Designing a nanobody against aminoalkylphosphonic acid N-acetyltransferase

The target, a bacterial aminoalkylphosphonic acid N-acetyltransferase: MSIQDGSIVVRAAGRDDVAAVAALIVMGAAAGAPDRAGAEAEARHPAYAEAYERLARSEANHLFVAEKAGRVIGTYQLTILPGIAQRGRTRGKIESVHVDPDLRSSGIGAQMMRHAVDTARGLGVGLLELTSDKRRGAAHRFYERLGFARSHEGFKMVLD

The starting nanobody: EVQLVESGGGQVETGGSLRLSCQASGSTFSKFNMAWFRQRPGKEREFVATILPGSSTTTYGSSVKGRFTISRDNAKSTVYLQMNSLKPEDTAVYYCYAVNKKENSWGQGTQVTVSS

This is the structural model for those sequences.
């Protein structure tokens, strides 16, 4: 029986999903994350809707949600990155991967990531990349089982 | 939502050829990236080929490059997979996949069986 049949559907996000997506991201923040009610309150900040509008206008940016029984329970973003290197090989980047903390049972993250890989391949991506917090050893092992290699270092600079 | 129906599967001998079709309906076909995936017995689904909208950038999985050709006919809302030099390892259910900014959808699959 195909895994696609049942409890979880991964689909493109629409404008009406933005509050749920923002709440998932806020709940997934480091130490000090608010409870669900606090995250839902923060998700109403107009900056999230404004960011979605910019994302929706971009041909390169794709926001996805995982849905179970009509509820948004996970999200990720895929960005298509054309470039010159390797004779113009198209890259893709996955980011903002979050699953509802109350539903961190086995399989939801795996289903979203399988969708991300398939979708990236369907969009013509030849090289897919992500970054993961250094402390998340289980996530790192999971990404390696999917075929990601730890081949590079990540550097961030805050500019605001 | 876009609906996808694959056809053209069947049995063929090693070294033979087969052409798969995938008919799209319910949405504007020309705006989709179209792809083929396959699932071999006991294995996870794997990428076969994709064709982008417009004048047709294509990419292929390493195991089929040089043997398979993806093409599309926007007037018929159809994507094709020409499979040549078939091997027993190509035995699988072949799935059509469509994706754009708004939608993604899978077909129900068509069986290809390559006999020794």
């Amino acid at each position: 029986m195909s895994i696609q049949d049942g409890s979880i559907v991964v689909r493109a996000a629409g404008r009406d999903d933005v509050a749920a997506v923002a709440a998932l991201i806020v709940m997934g923040a480091a130490a000090g994350a608010p409870d669900r009610a606090g995250a839902e309150a923060e998700a109403r900040h107009p900056a999230y809707a404004e960011a979605y509008e910019r994302l929706a206008r971009s041909e390169a940016n794709h926001l996805f949600v995982a849905e179970k029984a009509g509820r948004v329970i996970g999200t990720y973003q895929l960005t298509i990155l054309p470039g010159i290197a390797q004779r113009g090989r198209t890259r893709g980047k996955i980011e903002s991967v979050h699953v509802d903390p109350d539903l961190r049972s086995s399989g939801i993250g795996a289903q979203m990531m399988r969708h991300a890989v398939d979708t990236a391949r369907g969009l013509g991506v030849g090289l897919l990349e992500l970054t993961s917090d250094k402390r998340r050893g289980a996530a790192h092992r999971f990404y390696e089982r999917l075929g990601f290699a730890r081949s590079h270092e990540g550097f961030k600079m805050v500019l605001d | 939502e876009v609906q996808l129906v694959e056809s053209g599967g069947g049995q063929v001998e090693t070294g033979g050829s087969l052409r798969l079709s995938c008919q799209a309906s319910g949405s504007t076909f020309s705006k989709f990236n179209m792809a083929w995936f396959r699932q071999r017995p006991g294995k996870e689904r794997e990428f076969v080929a994709t064709i982008l909208p417009g004048s047709s950038t294509t990419t292929y999985g390493s195991s089929v490059k040089g043997r398979f050709t993806i093409s599309r006919d926007n007037a018929k809302s159809t994507v094709y997979l020409q499979m040549n030099s078939l091997k027993p390892e190509d035995t699988a259910v072949y799935y059509c996949y469509a994706v754009n900014k708004k939608e993604n959808s899978w077909g129900q699959g068509t069986q290809v069986t390559v006999s020794s």

The site centres on a target helix that carries Arg114, His115, Asp118, Thr119, Arg121, Gly122 and Leu123. From CDR3 of the binder, Tyr97 and Asn104 hydrogen-bond to Thr119 and His115 respectively, while Val99 rests on Gly122 and Leu123. Binder Asn33 in CDR1 meets Leu123, and binder Thr50 in CDR2 meets Gly122. The nanobody framework adds aromatic packing and salt bridges along the helix. In a neighbouring patch, binder Lys101 reaches from CDR3 to the target backbone between Leu55 and Asn61.

Residues are numbered sequentially along each chain, without an antibody scheme. All structures and effects on binding here are computational predictions, and none has been measured. Each step modifies the best design so far, the incumbent, and is judged against it.

1. Tyr97Arg is predicted to bind far more weakly than the starting design. The CDR3 tyrosine lies against target Thr119 and hydrogen-bonds to it, whereas the arginine variant cannot be placed reliably on the target. A flexible, charged chain is probably a poor replacement for a flat ring on this helix, even with the target's acidic Asp118 nearby.

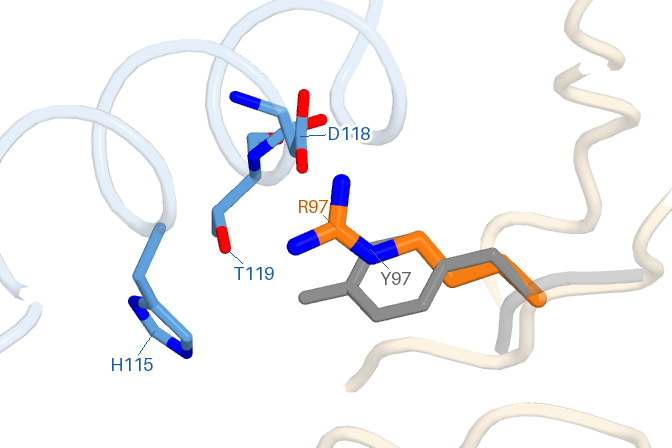
Tyr97Arg laid onto the starting pose, with the old side chain in gray, the new one in orange and target His115, Asp118 and Thr119 in blue. Throughout, dashed lines are the polar contacts of just the one model drawn; the text goes by what most predictions agree on, which may be fewer bonds.

2. Thr50Gln + Tyr97Phe is expected to reduce affinity sharply. The pair lengthens the CDR2 side chain that sits on target Gly122 and removes the CDR3 hydroxyl that bonds to target Thr119. No dependable model of the complex emerges, so there are no new contacts to read, and this step alone cannot say which substitution is responsible.

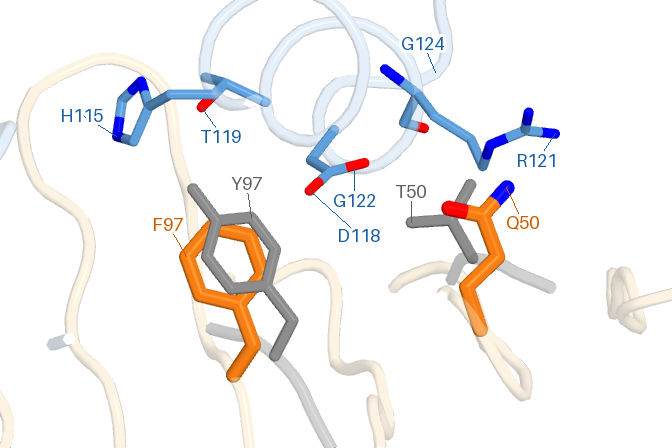
Thr50Gln + Tyr97Phe, with target His115, Asp118, Thr119, Arg121, Gly122 and Gly124.

3. Lys101Gly is predicted to be harmful. The lysine hydrogen-bonds to the backbone of target Leu55, Ser58 and Asn61 and leans on Ala56. Glycine trades all this for a backbone bond to target His62. Elsewhere, binder Asn33 and Asn104 gain bonds to target Gly122 and Thr119, but these apparently cannot replace a long side chain whose charged tip suits backbone carbonyls.

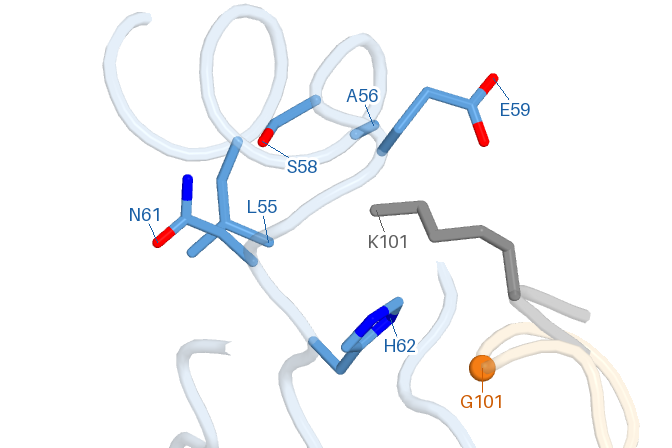
Lys101Gly beside target Leu55, Ala56, Ser58, Glu59, Asn61 and His62.

4. With Thr50Asn + Asn104Arg, the nanobody is predicted to bind much more weakly. Asn50 hydrogen-bonds to the backbone of target Gly122, where threonine packed. Arg104 leaves target His115 to bond with His62 and lie against Phe64, and binder Tyr97 loses its bond to target Thr119. A looser hold of CDR3 on the helix may be the cost, though the two substitutions cannot be separated.

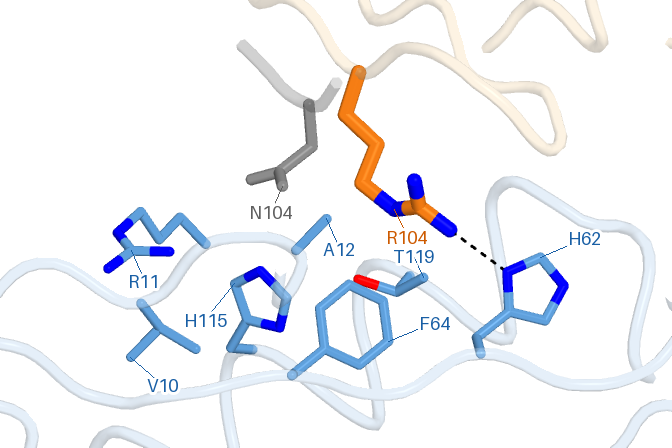
Asn104Arg among target Ala12, His62, Phe64, His115 and Thr119.

5. Val99Tyr is predicted to be very harmful. The compact valine in CDR3 fits against target Gly122 and Leu123, and with tyrosine there the binding geometry becomes uncertain. The likeliest reading is that a large ring has no room where the binder comes so close to the helix. The starting design is still the incumbent.

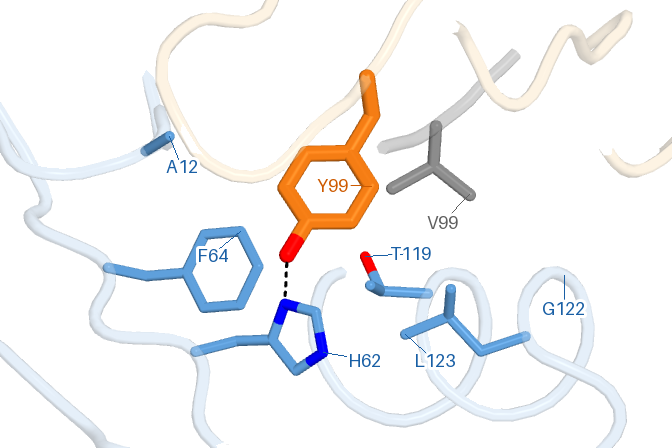
Val99Tyr with target His62, Phe64, Thr119, Gly122 and Leu123.

6. Tyr97Phe on its own is expected to enhance affinity, and the variant becomes the incumbent. The hydrogen bond to target Thr119 goes, but the ring stays against that residue and now also meets Gly122. A hydroxyl must shed water to enter an interface, and this one's bond may not repay that cost. The result also points to Thr50Gln as the damaging substitution in step 2.

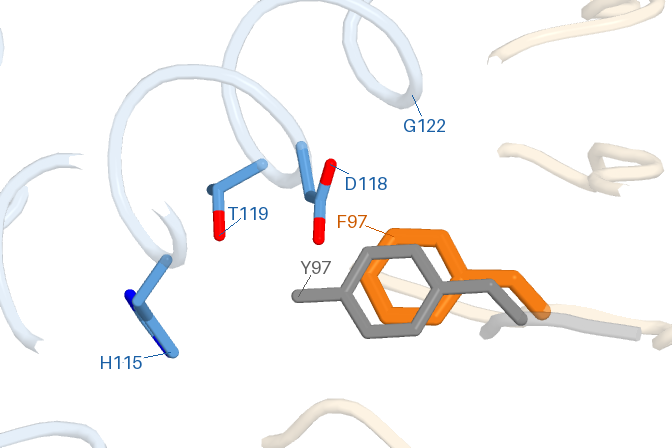
Tyr97Phe against target His115, Asp118, Thr119 and Gly122.

7. The Val99Ile variant is predicted to bind more weakly. Isoleucine keeps valine's contact with target Leu123 but exchanges Gly122 for Thr119. Meanwhile, binder Lys101 gains packing against target Ser58 and Glu59, and framework Trp106 loses touch with target Ile3. The extra carbon on a stiff, beta-branched side chain may nudge the binder out of its close fit, and valine stays.

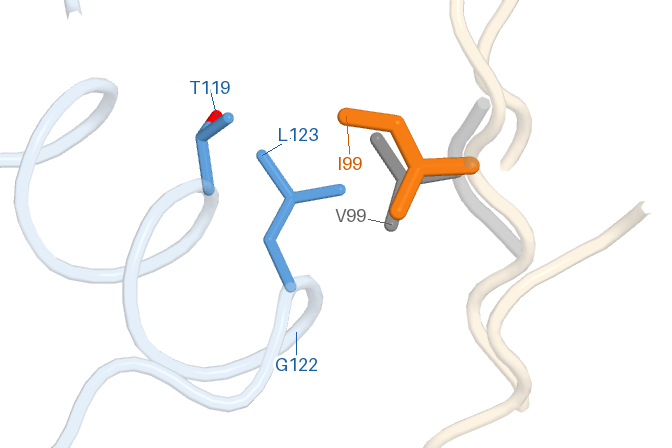
Val99Ile next to target Thr119, Gly122 and Leu123.

8. Asn33Ser is predicted to be helpful and is carried forward. The CDR1 asparagine presses on target Leu123, while serine only grazes Gly122 and Leu123. The gains appear elsewhere: binder Leu52 now reaches target Leu123, and binder Phe97 reaches target Asp118, although framework Arg45 parts from target Ile3. A smaller residue here plausibly lets its neighbours settle onto the helix.

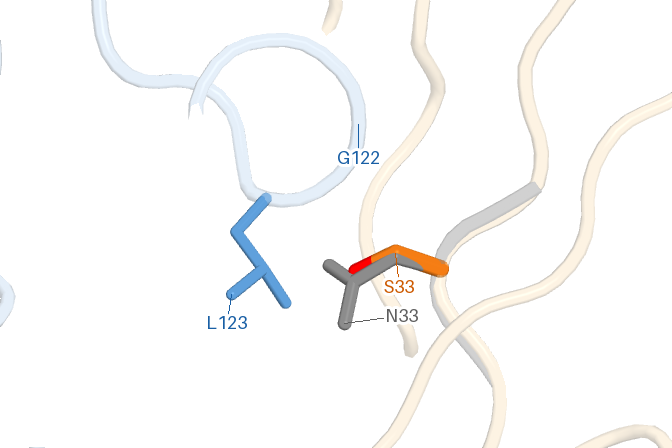
Asn33Ser near target Gly122 and Leu123.

9. Phe97His is expected to reduce affinity. In the incumbent, phenylalanine covers target Asp118, Thr119 and Gly122, whereas the smaller, more polar histidine makes only glancing contact with Asp118 and Gly122. Taken with the arginine and tyrosine results, this suggests that the position rewards a broad nonpolar surface more than the ability to hydrogen-bond.

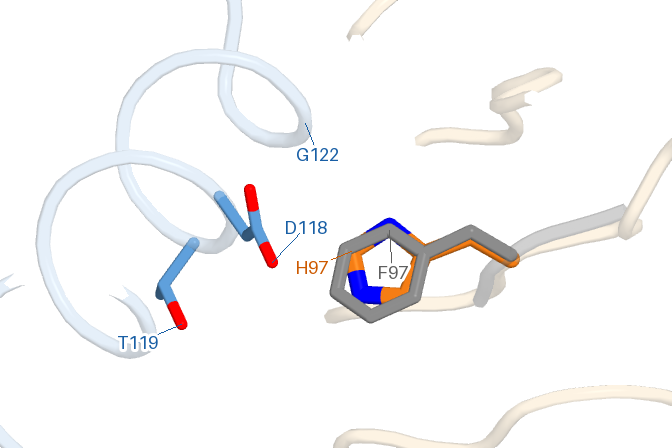
Phe97His with target Asp118, Thr119 and Gly122.

10. Thr50Ala + Lys101Gln is predicted to bind far more weakly. Alanine still touches target Gly122 but cannot make the bond that Thr50 has by now formed with the backbone of target Arg121. Glutamine keeps lysine's backbone partners on the target and adds Ala56, while binder Phe97 loses contact with target Asp118. The missing hydroxyl, the missing positive charge or both could be responsible, since neutral hydrogen bonds need not match charged ones.

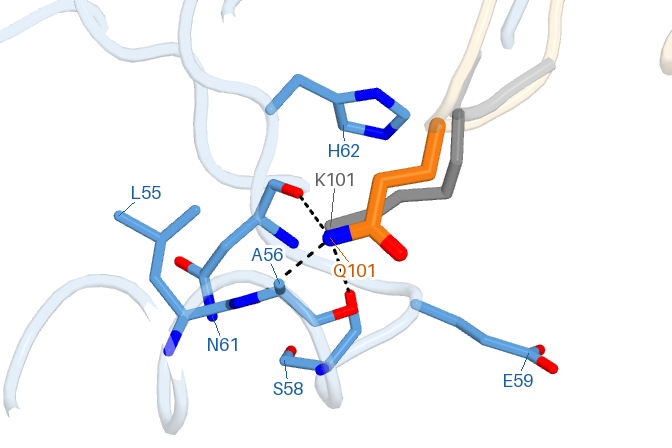
Lys101Gln beside target Leu55, Ala56, Ser58, Glu59, Asn61 and His62.

11. A large loss of affinity is expected from Leu52Tyr. The CDR2 leucine rests on target Leu123, and tyrosine keeps that contact while also packing against Gly124 and bonding to its backbone. The contacts therefore do not explain the result. A bulky, rigid ring may simply be hard to accommodate at the end of the helix.

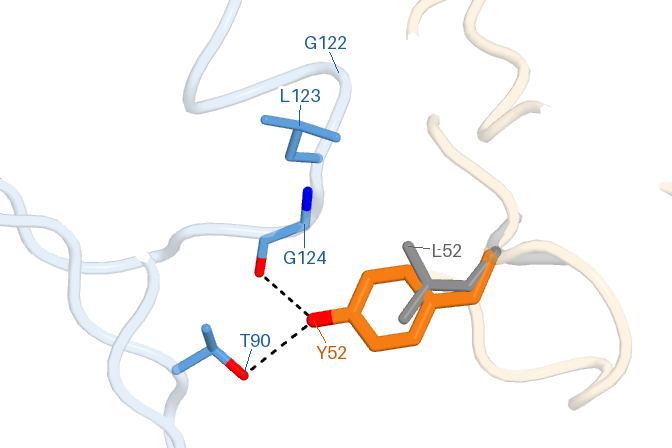
Leu52Tyr with target Thr90, Gly122, Leu123 and Gly124.

12. Thr59Ser + Asn100Arg is predicted to be harmful. Both positions are peripheral: Thr59 in CDR2 brushes target Gly124, and Asn100 in CDR3 brushes target His62. Neither replacement finds a lasting contact, and binder Thr50 moves its bond from the backbone of target Arg121 to that of Gly122. These small changes offer no clear cause and single out neither substitution.

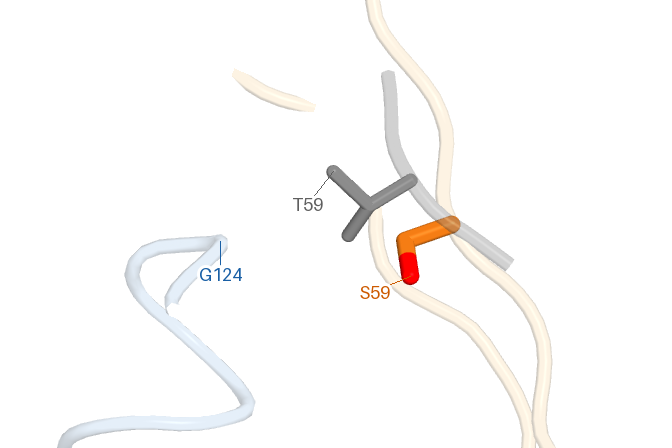
Thr59Ser near target Gly124.

13. Leu52Arg gives a design predicted to bind more weakly. Arginine hydrogen-bonds to target Thr90 and the backbone of Gly124 but gives up leucine's packing on Leu123. Binder Thr50 again shifts its bond from target Arg121 to Gly122. Polar bonds at the rim compete with water and may be worth less than the lost packing, so the incumbent from step 8 stands.

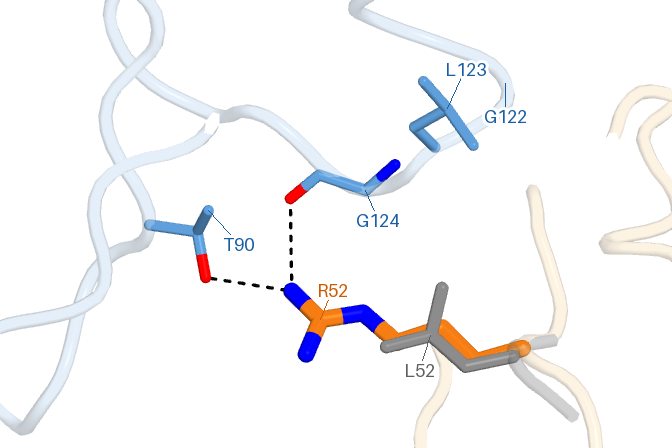
Leu52Arg with target Thr90, Gly122, Leu123 and Gly124.

14. Leu52Gln + Asn104Gln is predicted to bind more tightly, and both substitutions enter the incumbent. Gln52 preserves the packing on target Leu123 and adds a bond to the Gly122 backbone. Gln104, one carbon longer than asparagine, keeps its bond to target His115, now packs against that residue and also bonds to Thr119. Binder Ser33 settles onto target Leu123, and binder Thr50 switches its bond to target Gly122. Each glutamine adds contacts without surrendering old ones, which may explain the gain, but neither can be credited alone.

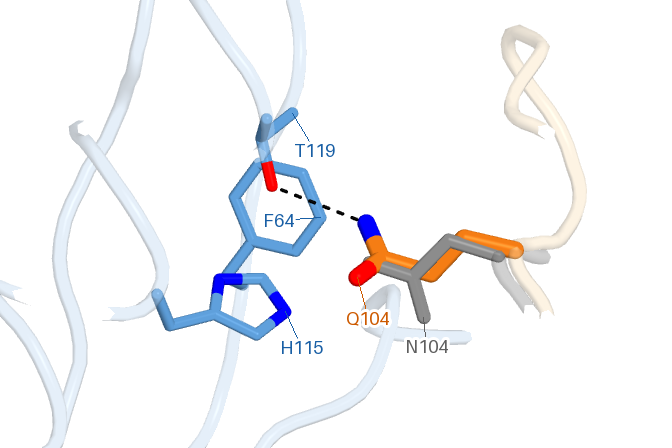
Asn104Gln alongside target Phe64, His115 and Thr119.

15. Thr50Ser is predicted to be harmless, but with no clear gain, threonine stays. Serine remains against target Gly122 without threonine's hydrogen bond to its backbone, and binder Lys101 picks up a bond to the backbone of target Ala56. Given the trouble with glutamine at position 50, small size may matter more here than that particular bond.

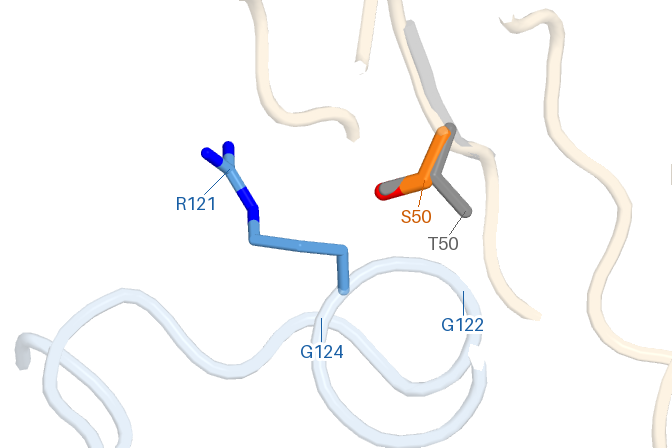
Thr50Ser near target Arg121, Gly122 and Gly124.

16. Val99Leu is expected to leave affinity about the same and is not kept. Leucine holds target Gly122 and Leu123 and adds Thr119. However, binder Phe97 loses its packing on target Thr119 and Gly122, and binder Ser33 comes off target Leu123. The larger residue seems to take over surface from its neighbours. Unlike isoleucine, it stays on Gly122, which may be why it is tolerated.

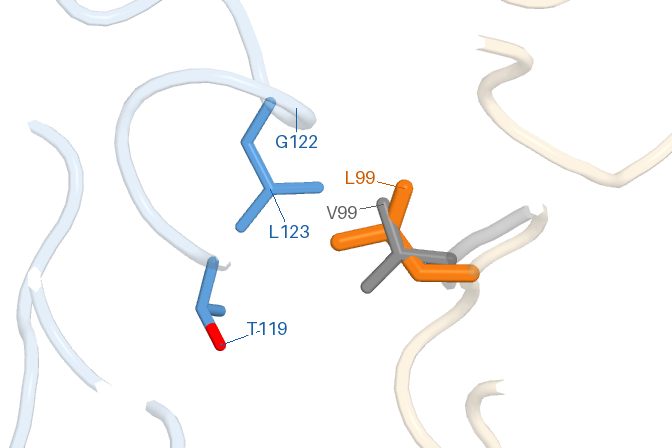
Val99Leu next to target Thr119, Gly122 and Leu123.

17. Thr50Tyr + Gln104Tyr is predicted to be severely harmful. The pair removes threonine's bond to target Gly122 and glutamine's bonds to target His115 and Thr119, and no trustworthy bound arrangement is found. Crowding at position 50 would fit the earlier steps, but either ring could be responsible.

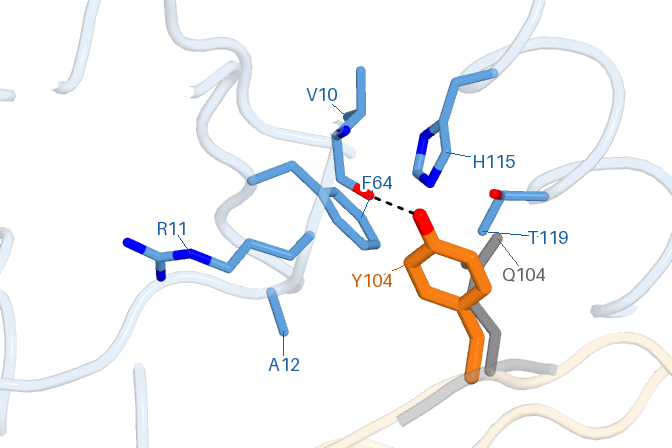
Gln104Tyr among target Val10, Arg11, Ala12, Phe64, His115 and Thr119.

The best design overall comes from step 14 and carries Asn33Ser + Leu52Gln + Tyr97Phe + Asn104Gln. It is predicted to bind far more tightly than the starting nanobody, and its interface is modelled with confidence.

The final sequence: EVQLVESGGGQVETGGSLRLSCQASGSTFSKFSMAWFRQRPGKEREFVATIQPGSSTTTYGSSVKGRFTISRDNAKSTVYLQMNSLKPEDTAVYYCFAVNKKEQSWGQGTQVTVSS

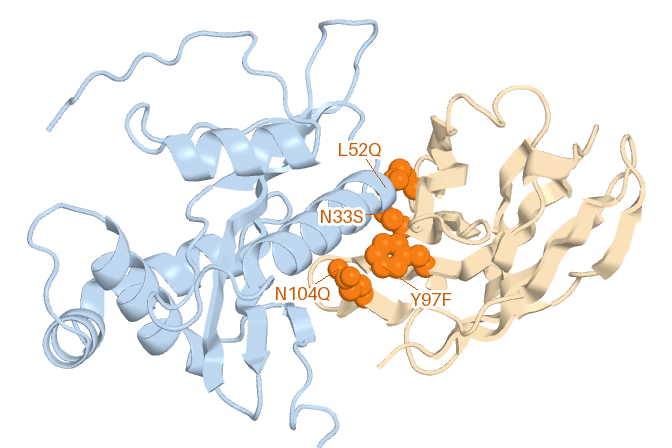
The whole final complex, with the target in pale blue, the binder in pale orange and the side chains that differ from the start as orange spheres.

The predictions favor a binder that fits closely over the target helix from His115 to Leu123. Target Gly122 has no side chain, which lets binder residues crowd around it. Position 97 does best with the nonpolar ring of phenylalanine, and position 99 with valine or leucine. Position 50 suits a small threonine or serine, and position 33 prefers serine to asparagine.

Around that core, the favored polar residues are Lys101, reaching the backbone of target Leu55, Ser58 and Asn61, and the jointly introduced Gln52 and Gln104, which both pack on the helix and hydrogen-bond to it. The framework contributes too, although no step varies it: Phe37 and Trp106 lie against target Asp118, Arg45 forms a salt bridge with that aspartate, and Phe47 rests on target Arg121.

The predictions argue against arginine or histidine at binder position 97, tyrosine or isoleucine at 99, glutamine at 50, tyrosine or arginine at 52, and glycine at 101. An extra hydrogen bond is a poor guide by itself, since several variants gain one and are still predicted to bind more weakly. The favored designs all preserve close packing on target Thr119, Gly122 and Leu123.